The starting design is a 115-residue nanobody that sits against helices and neighboring loops of its target, N-(5'-phosphoribosyl)anthranilate isomerase from Clostridium kluyveri. All structures and outcomes described here are computed predictions, and none comes from an experiment.

Target sequence: MIKVKICGLKRDEDIKCVNRYKPDYVGFVFSKSKRQVNLEQAKMLIANLDSSIKSVGVFVDEALEYVYNTSKILALDVIQFHGLEDEEYMRHFNEFTIWKALKVRCREDILNLNYKYADGIVLDNKTAGSGKCFDWDIARHIKIKKDLILAGGINEENVETAAYIVNPDIVDVSSGVESQGYKDSSKIKMFIEKVRNIK

Starting nanobody: QLQLVESGGGLVQAGGSMRLSCAASRNSGIKVIGWHRQAPGKQRELVAKILGEVIAYADSVKGRFTISRDNTKNTVYLQMNSLKVEDTAVYYCAADLFNEDNEYWGQGTQVTVSS

Here is the predicted structure of the unmutated complex.
């Protein structure tokens, strides 16, 4: 059964919505973006998050101490590195569950998925946050023992096709469940229901 | 497996204070630990929790109750001040671990606040 991640939560209303519809994961973005939260904002959001939902902190090339302290303070379930973080950087987080994001344009971008210090691989569009998909046929034959997370332009209309082609463990949606720049409760509900009915 | 054992409950007069203790069989791997309560005829509700370094309280107890943790004793405390008759309930210690779906619960301890 494919799991669901809703990424880019920022408001109390977003927490209320996910507590109602219960995705498997939610993401908080700590690096520069229109969905960015700081530590104090994240504290208030996570305090109210339903215990059945796993928290993911998303970081892009941040200082090691900042990521480590933020993750410990918030008891994050997963650290997602979405920048140029290499194995040497990631080994300092060995006690955490780590996802490493790859920005996919072509087959060459996914030739080596054997990351020692990553527990999951996120496949995303080369331009993060663009809402556009990469060519999923590039990822059709990926076979890894780690979790495979499919992101980048996913929405209710395309998730079934994307899942069929890539066969991921997790689908990750952000802008695909938003209206006018904010998370949309109806879109989140429909997206989760759509994914739960795959296979 | 995690075991949680509550102690410290009993009878107290309104306006009084009481401290509950929750001894955990281990400290490693705990994501969140805290207190819930169930009054007669009501649903179980969160009272206070510690999630990493984040502390949260139910609105009904803010300013009156304080949750704290002593990692050297694997024990979590709930200091309850200015007790009201409405605080009468069975109080449960509960915890979740990282990378598990199971919730762990103590047997509960009765707190009765008399007027």
């Amino acid at each position: 059964m494919i799991k669901v991640k809703i990424c880019g939560l920022k408001r109390d209303e977003d927490i209320k919505c996910v507590n109602r519809y219960k995705p498997d994961y939610v993401g908080f973005v700590f690096s520069k973006s229109k969905r960015q939260v700081n530590l104090e904002q994240a504290k208030m959001l996570i305090a109210n998050l339903d215990s059945s939902i796993k928290s993911v902190g998303v970081f892009v090339d941040e200082a090691l101490e900042y990521v480590y302290n933020t993750s410990k303070i918030l008891a994050l379930d997963v650290i997602q590195f979405h920048g140029l973080e290499d194995e040497e950087y990631m080994r300092h987080f060995n006690e955490f569950t780590i996802w490493k994001a790859l920005k996919v344009r072509c087959r060459e971008d996914i030739l080596n998925l054997n990351y020692k210090y990553a527990d999951g691989i996120v496949l995303d569009n080369k331009t993060a946050g663009s809402g556009k998909c990469f060519d999923w046929d590039i990822a059709r034959h990926i076979k890894i023992k780690k979790d495979l997370i499919l992101a980048g332009g996913i929405n209710e209309e395309n998730v079934e096709t994307a899942a069929y082609i890539v066969n991921p463990d997790i689908v990750d949606v952000s802008s695909g469940v938003e209206s006018q720049g904010y998370k949309d409760s109806s879109k989140i509900k429909m997206f989760i229901e759509k994914v739960r009915n795959i296979k | 497996q995690l075991q949680l054992v509550e102690s410290g409950g009993g009878l107290v007069q309104a306006g009084g204070s009481m401290r509950l203790s929750c001894a955990a069989s281990r400290n490693s791997g705990i994501k969140v630990i805290g207190w819930h309560r169930q009054a007669p005829g009501k649903q179980r509700e969160l009272v206070a929790k510690i999630l990493g370094e984040v502390i949260a309280y139910a609105d009904s107890v803010k300013g009156r109750f304080t949750i704290s943790r002593d990692n050297t004793k694997n024990t979590v405390y709930l200091q309850m001040n200015s007790l009201k008759v409405e605080d009468t309930a069975v109080y449960y210690c509960a915890a979740d671990l990282f990378n598990e779906d199971n919730e762990y619960w103590g047997q509960g301890t009765q707190v009765t606040v008399s007027s």

Residues are numbered sequentially along each chain, without an antibody scheme, and belong to the binder unless marked as the target's. In CDR2, Leu51 rests against target Ile46 and Ala75, and Val54 against target Lys43 and Ala47. Lys49 lies on target Ala47 and hydrogen-bonds to its backbone, while Glu53 lies on target Ile73, the two joined by a main-chain hydrogen bond. Lys31 of CDR1 forms a salt bridge with target Asp77, and Phe98 of CDR3 covers target Ala75. This design is the first lead, and each mutant is made from the current lead and compared with it.

Calculations indicate that K49Y with G52N strongly disfavors complex formation. Tyrosine removes the amine of Lys49, and asparagine adds a side chain where Gly52 skims target Lys72, Ile73 and Ala75. The mutant has no reliable modelled placement, so a lost hydrogen bond and crowding are only possible causes. The lead is unchanged.

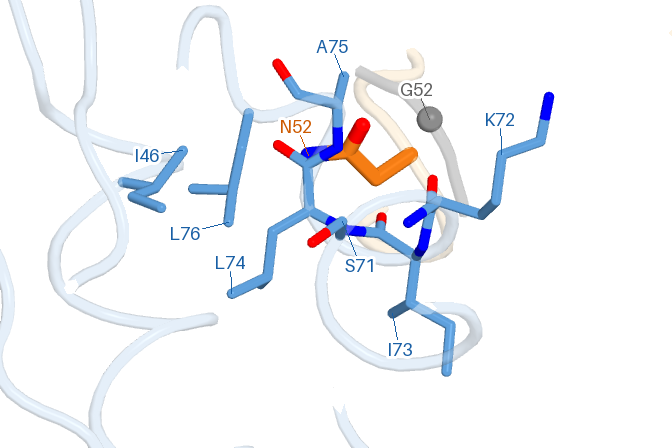
G52N, overlaid on the earlier pose near target Lys72, Ile73 and Ala75, with the old residue gray, the new one orange and target residues blue. Throughout, dashed lines are the polar contacts of just the one model drawn; the description keeps to bonds found in a majority of the models.

The pair D96G and F98I, compared with the current lead, is predicted to reduce affinity. Gly96 loses the light contact Asp96 makes with target Ser51, and Ile98 leaves target Ala75 and only grazes target Glu95. Val54 gains contact with target Leu74, but Lys49 loses its hydrogen bond. The losses apparently outweigh the gain, and the pair is dropped.

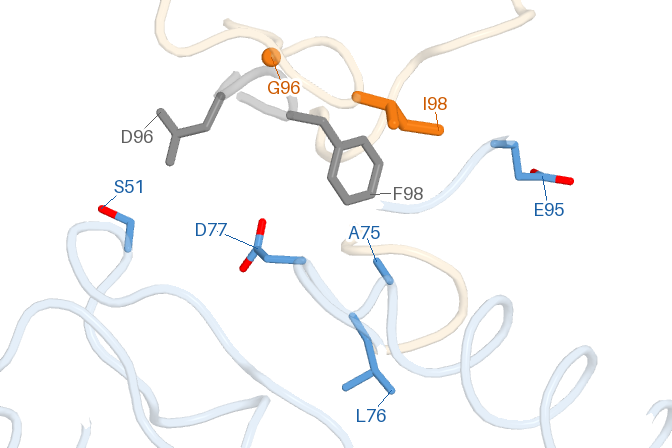
F98I and D96G near target Ser51, Ala75 and Glu95.

If the binder acquires K31R and D101F, the complex is expected to be far less stable. Arginine keeps the charge that pairs with target Asp77 but changes its shape and reach, and phenylalanine replaces a carboxylate near target Lys54. Either could upset a favorable charge arrangement, but no dependable structure emerges to tell. Neither is kept.

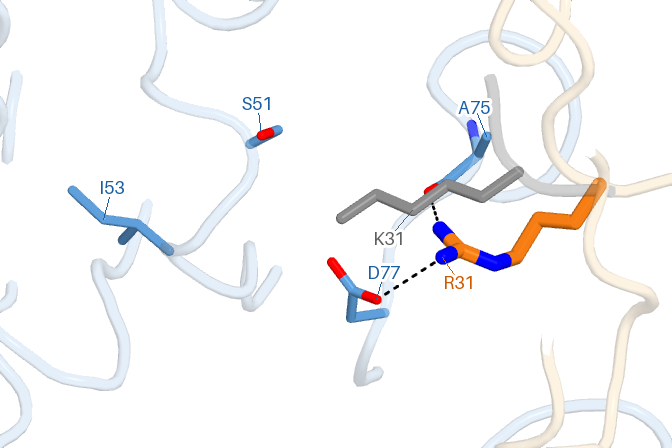
K31R near target Ala75 and Asp77.

For the mutant with D96G and E103D, predicted binding deteriorates sharply. Asp96 and Glu103 only brush target Ser51 in the current lead, yet the mutant cannot be placed with confidence. Such slight contacts do not explain so large a loss, and the lead stands.

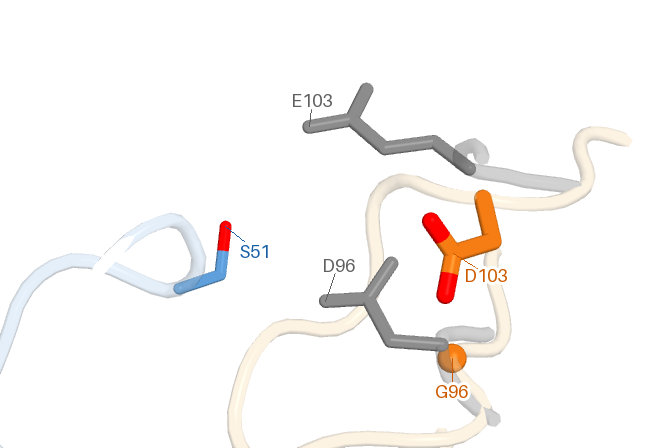
E103D and D96G, overlaid on the earlier pose beside target Ser51.

The mutant with G52W and V54I is one to drop, as it is predicted to bind far worse. Tryptophan puts a large ring where glycine lies close to target Lys72, Ile73 and Ala75, and isoleucine enlarges the side chain facing target Lys43 and Ala47. Crowding is plausible, though the mutant's position is too uncertain to show it.

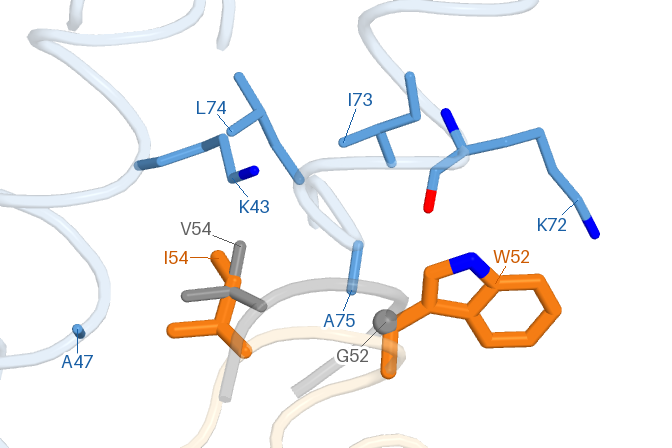
V54I and G52W near target Lys43, Ala47 and Ile73.

The binder bearing E53Q and V54M is predicted to hold the target less well than the current lead. Gln53 preserves both the main-chain bond and the packing with target Ile73. Met54 still meets target Lys43 but trades target Ala47 for target Leu74, and Leu51 loses contact with target Ile46. The longer methionine may unsettle the fit against the helix, although its effect is not isolated. The pair is set aside.

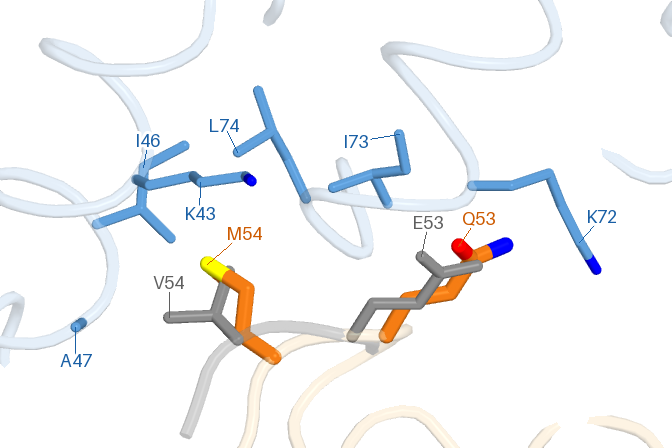
V54M and E53Q near target Lys43, Ala47, Ile73 and Leu74.

Calculations indicate that L51V with E103Q favors complex formation. Val51 stays on target Ile46 while giving up target Ala75, and Gln103 grazes target Ser51 just as glutamate does. A smaller hydrophobic side chain may seat CDR2 better, or removing a negative charge may help; the pair cannot separate these explanations. Both substitutions pass into the new lead.

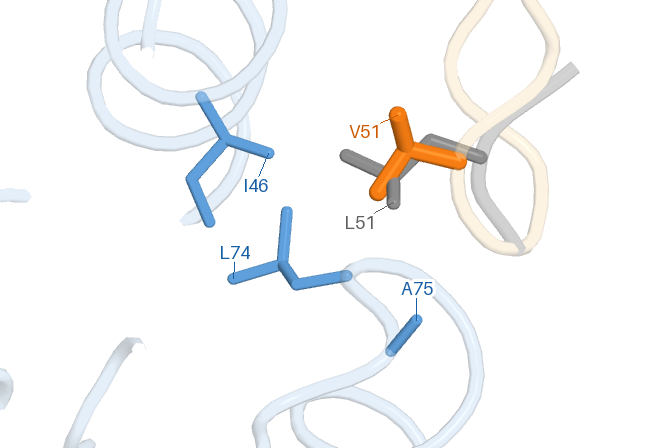
L51V near target Ile46, Leu74 and Ala75.

N99G, compared with the current lead, is predicted to leave affinity about the same. Asn99 in CDR3 hydrogen-bonds to target Thr97, whereas glycine makes no lasting contact. This bond seems to contribute little net stability, as is common when water can satisfy the same groups. The lead retains Asn99.

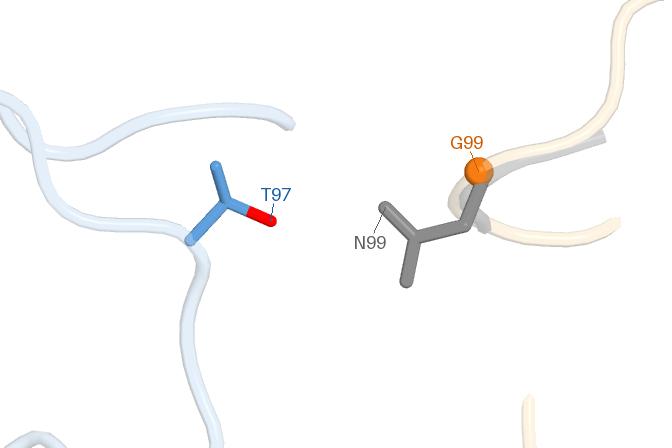
N99G beside target Thr97.

With K49E and E53D, the modelled complex becomes far less stable. In the current lead, Lys49 now hydrogen-bonds to the backbone of target Leu49. Glutamate reverses the charge and cannot donate such a bond, while aspartate shortens the side chain lying on target Ile73. The missing donor is a reasonable suspect, but there is no trustworthy pose to check. Both substitutions are discarded.

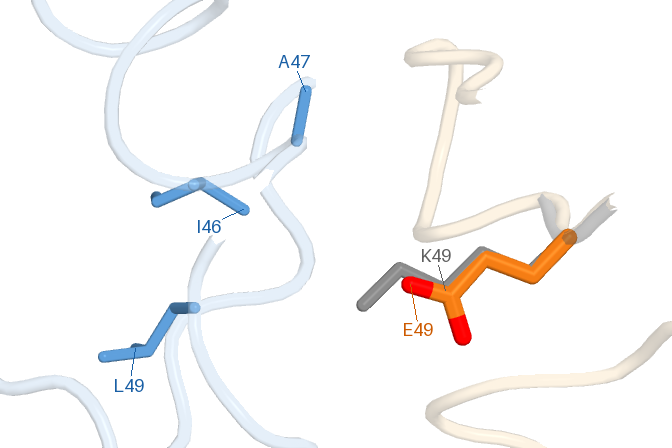
K49E, overlaid on the earlier pose near target Ile46, Ala47 and Leu49.

For the F98M mutant, binding is predicted to deteriorate. In the current lead, Phe98 lies against target Ala75 and Asp77. Methionine makes only glancing contact with these and with target Leu76 and Phe96. A broad, rigid ring seems to cover this loop better than a flexible hydrophobic chain, so Phe98 stays.

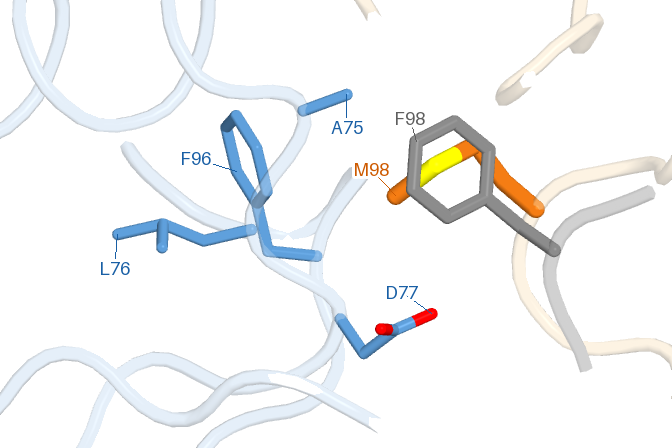
F98M near target Ala75, Leu76, Asp77 and Phe96.

The mutant with D96G and N99R is one to keep, with better predicted binding. Arg99 maintains the hydrogen bond to target Thr97. Gly96 has no persistent contact, but Lys49 gains a hydrogen bond to target Ser51, which Asp96 previously brushed. D96G also occurs in two losing pairs, so its partner or the surrounding sequence appears to matter, and neither substitution can take sole credit. This mutant becomes the current lead.

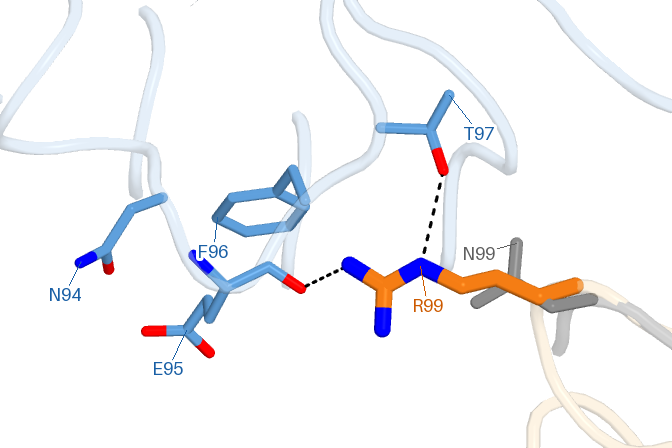
N99R near target Glu95, Phe96 and Thr97.

The binder bearing K49H and V51Y is expected to hold the target far more weakly than the current lead. Histidine may be too short to reproduce the bonds from Lys49 to target Ser51 and the backbone of target Leu49. Tyrosine may be too bulky for the place valine occupies on target Ile46. No well-defined binding mode results, and the lead stands.

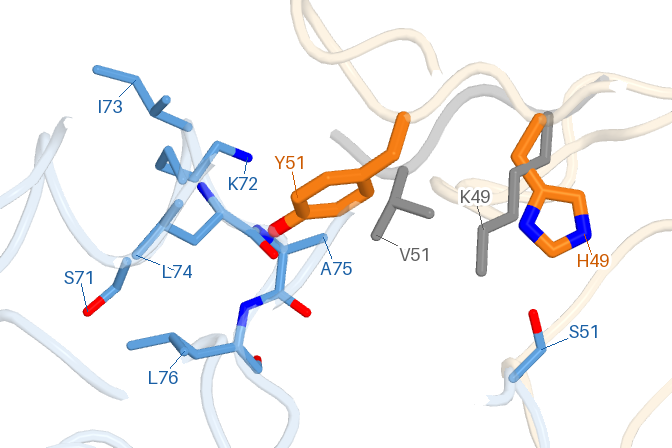
V51Y and K49H, overlaid on the earlier pose near target Ser51, Leu74 and Ala75.

Calculations indicate that V32T with G52E strongly disfavors complex formation. Threonine adds a hydroxyl where Val32 of CDR1 lightly meets target Ser51, and glutamate brings bulk and charge close to target Lys72, Ile73 and Ala75. Like the earlier Gly52 mutants, this one has no reliable placement, which suggests limited room there, although each carries a second substitution. It is not carried forward.

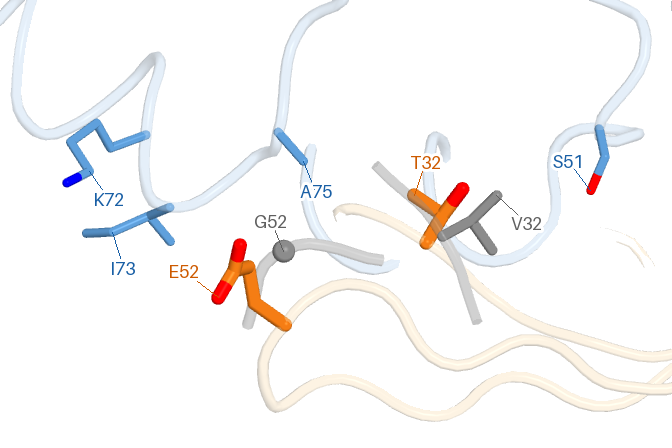
G52E and V32T near target Ser51, Lys72, Ile73 and Ala75.

The pair K49Y and F98Y is predicted to reduce affinity greatly relative to the current lead. Tyr49 replaces the flexible amine donor that reaches target Leu49 and Ser51, and Tyr98 adds a hydroxyl to the ring on target Ala75. The pose is again uncertain. The outcome echoes the earlier K49Y mutant, though Tyr98 may contribute, and neither substitution is kept.

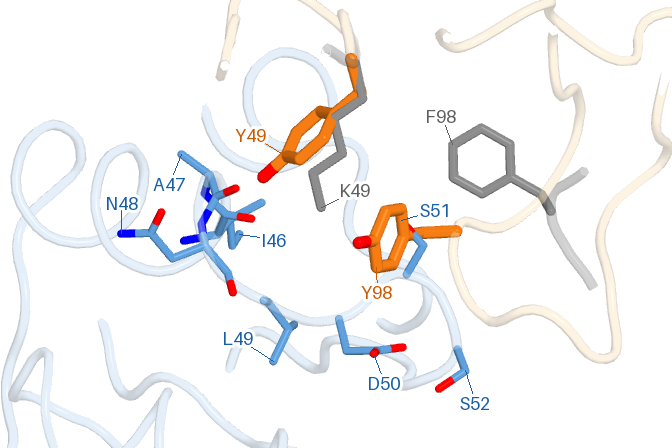
F98Y and K49Y, overlaid on the earlier pose near target Ala47, Leu49 and Ser51.

If the binder acquires V54Q, the complex is expected to be far less stable. Val54 fits against target Ala47 and Lys43, whose methyl group and aliphatic stem offer a nonpolar surface. Glutamine is longer and polar, and with it the binder finds no convincing position. Together with the isoleucine and methionine mutants, this suggests that the site prefers a side chain both small and nonpolar. Val54 stays.

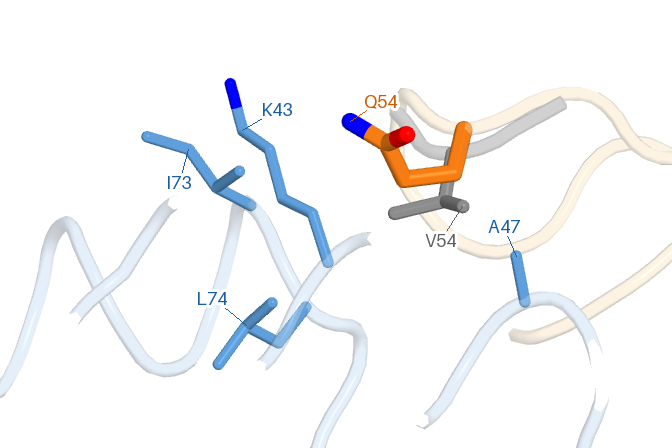
V54Q near target Lys43, Ala47, Ile73 and Leu74.

For the G96F mutant, predicted binding improves. Where glycine makes no lasting contact, Phe96 lies against target Ser51 and Ser52. The ring probably fills unused space along this loop, since even polar residues offer carbon and backbone atoms to pack against. The gain belongs to this single substitution, which joins the current lead.

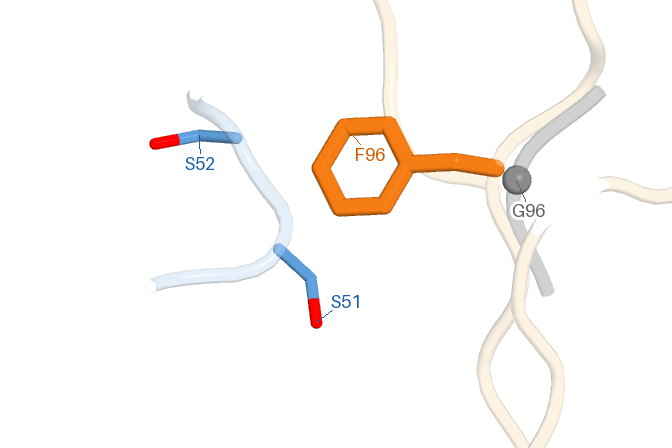
G96F beside target Ser51 and Ser52.

The mutant with V32Q and E53V is one to drop, with weaker predicted binding. Gln32 keeps the packing that Val32 now makes with target Ser51 and adds hydrogen bonds to that residue, including its backbone. Val53 preserves the main-chain bond and packing with target Ile73. These contacts do not explain the loss, and they show that added hydrogen bonds need not make a better design.

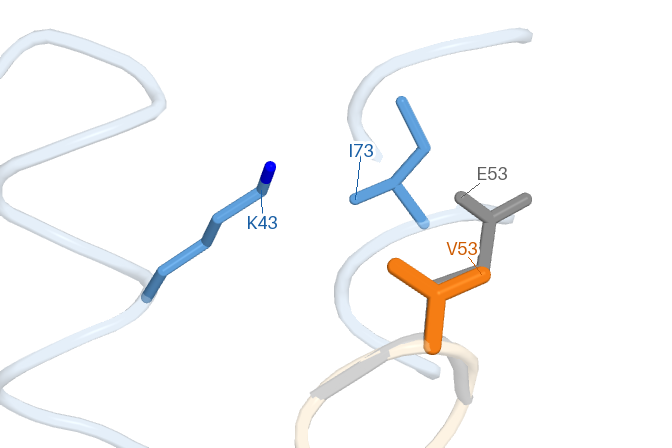
E53V near target Lys43 and Ile73.

The binder bearing K49S is predicted to hold the target far less well than the current lead. Serine is probably too short to reach target Ser51 and the backbone of target Leu49, and the mutant has no settled pose. Here a change at position 49 alone suffices for a large loss. The tyrosine, glutamate and histidine mutants are also consistent with a need for lysine's reach and charged amine, so Lys49 stays.

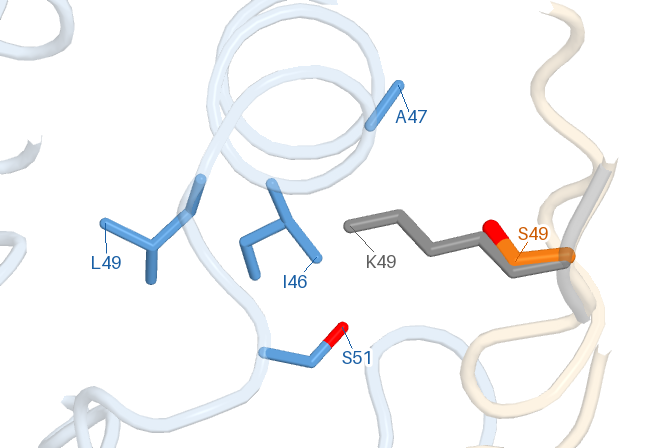
K49S, overlaid on the earlier pose near target Ala47, Leu49 and Ser51.

The best design overall is the lead produced by G96F. It differs from the start by L51V, D96F (by way of glycine), N99R and E103Q. Its predicted binding is far better than that of the starting design, and its interface is modelled with confidence.

Final nanobody: QLQLVESGGGLVQAGGSMRLSCAASRNSGIKVIGWHRQAPGKQRELVAKIVGEVIAYADSVKGRFTISRDNTKNTVYLQMNSLKVEDTAVYYCAAFLFREDNQYWGQGTQVTVSS

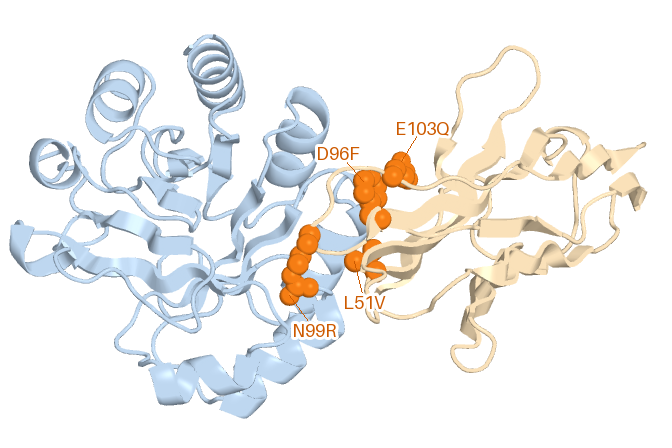
The whole final complex, with the target pale blue, the binder pale orange and the side chains that differ from the start as orange spheres.

Against this target, the predictions favor a compact CDR2 on the helices, with Val51 on target Ile46, Val54 on target Lys43 and Ala47, and Ala56 on target Ala47. They also favor a long, positively charged hydrogen-bond donor, Lys49, reaching the target loop at Leu49 and Ser51. Single substitutions give the strongest support to Lys49 and Val54. Glu53 bonds to target Ile73 through its main chain; other residues can keep that bond, but no mutant replacing it comes out ahead.

On the target's loops, the predictions favor aromatic rings in CDR3, with binder Phe96 on target Ser51 and Ser52 and Phe98 on target Ala75 and Asp77. Val32 adds packing on target Ser51, and polar contacts complete the interface. Lys31 pairs with target Asp77, Asp101 pairs with target Lys3 and Lys54, and the backbone of Glu100 bonds to target Lys54. Arg99 bonds to target Thr97 and the backbone of target Glu95. The separate worth of these contacts is less certain.

The changes to avoid, by these predictions, are replacing Lys49, putting a longer or polar side chain at position 54, and exchanging the ring of Phe98 for an aliphatic chain. Paired substitutions also caution against adding a side chain at Gly52, placing a large ring at position 51, or altering Lys31 and Asp101 together.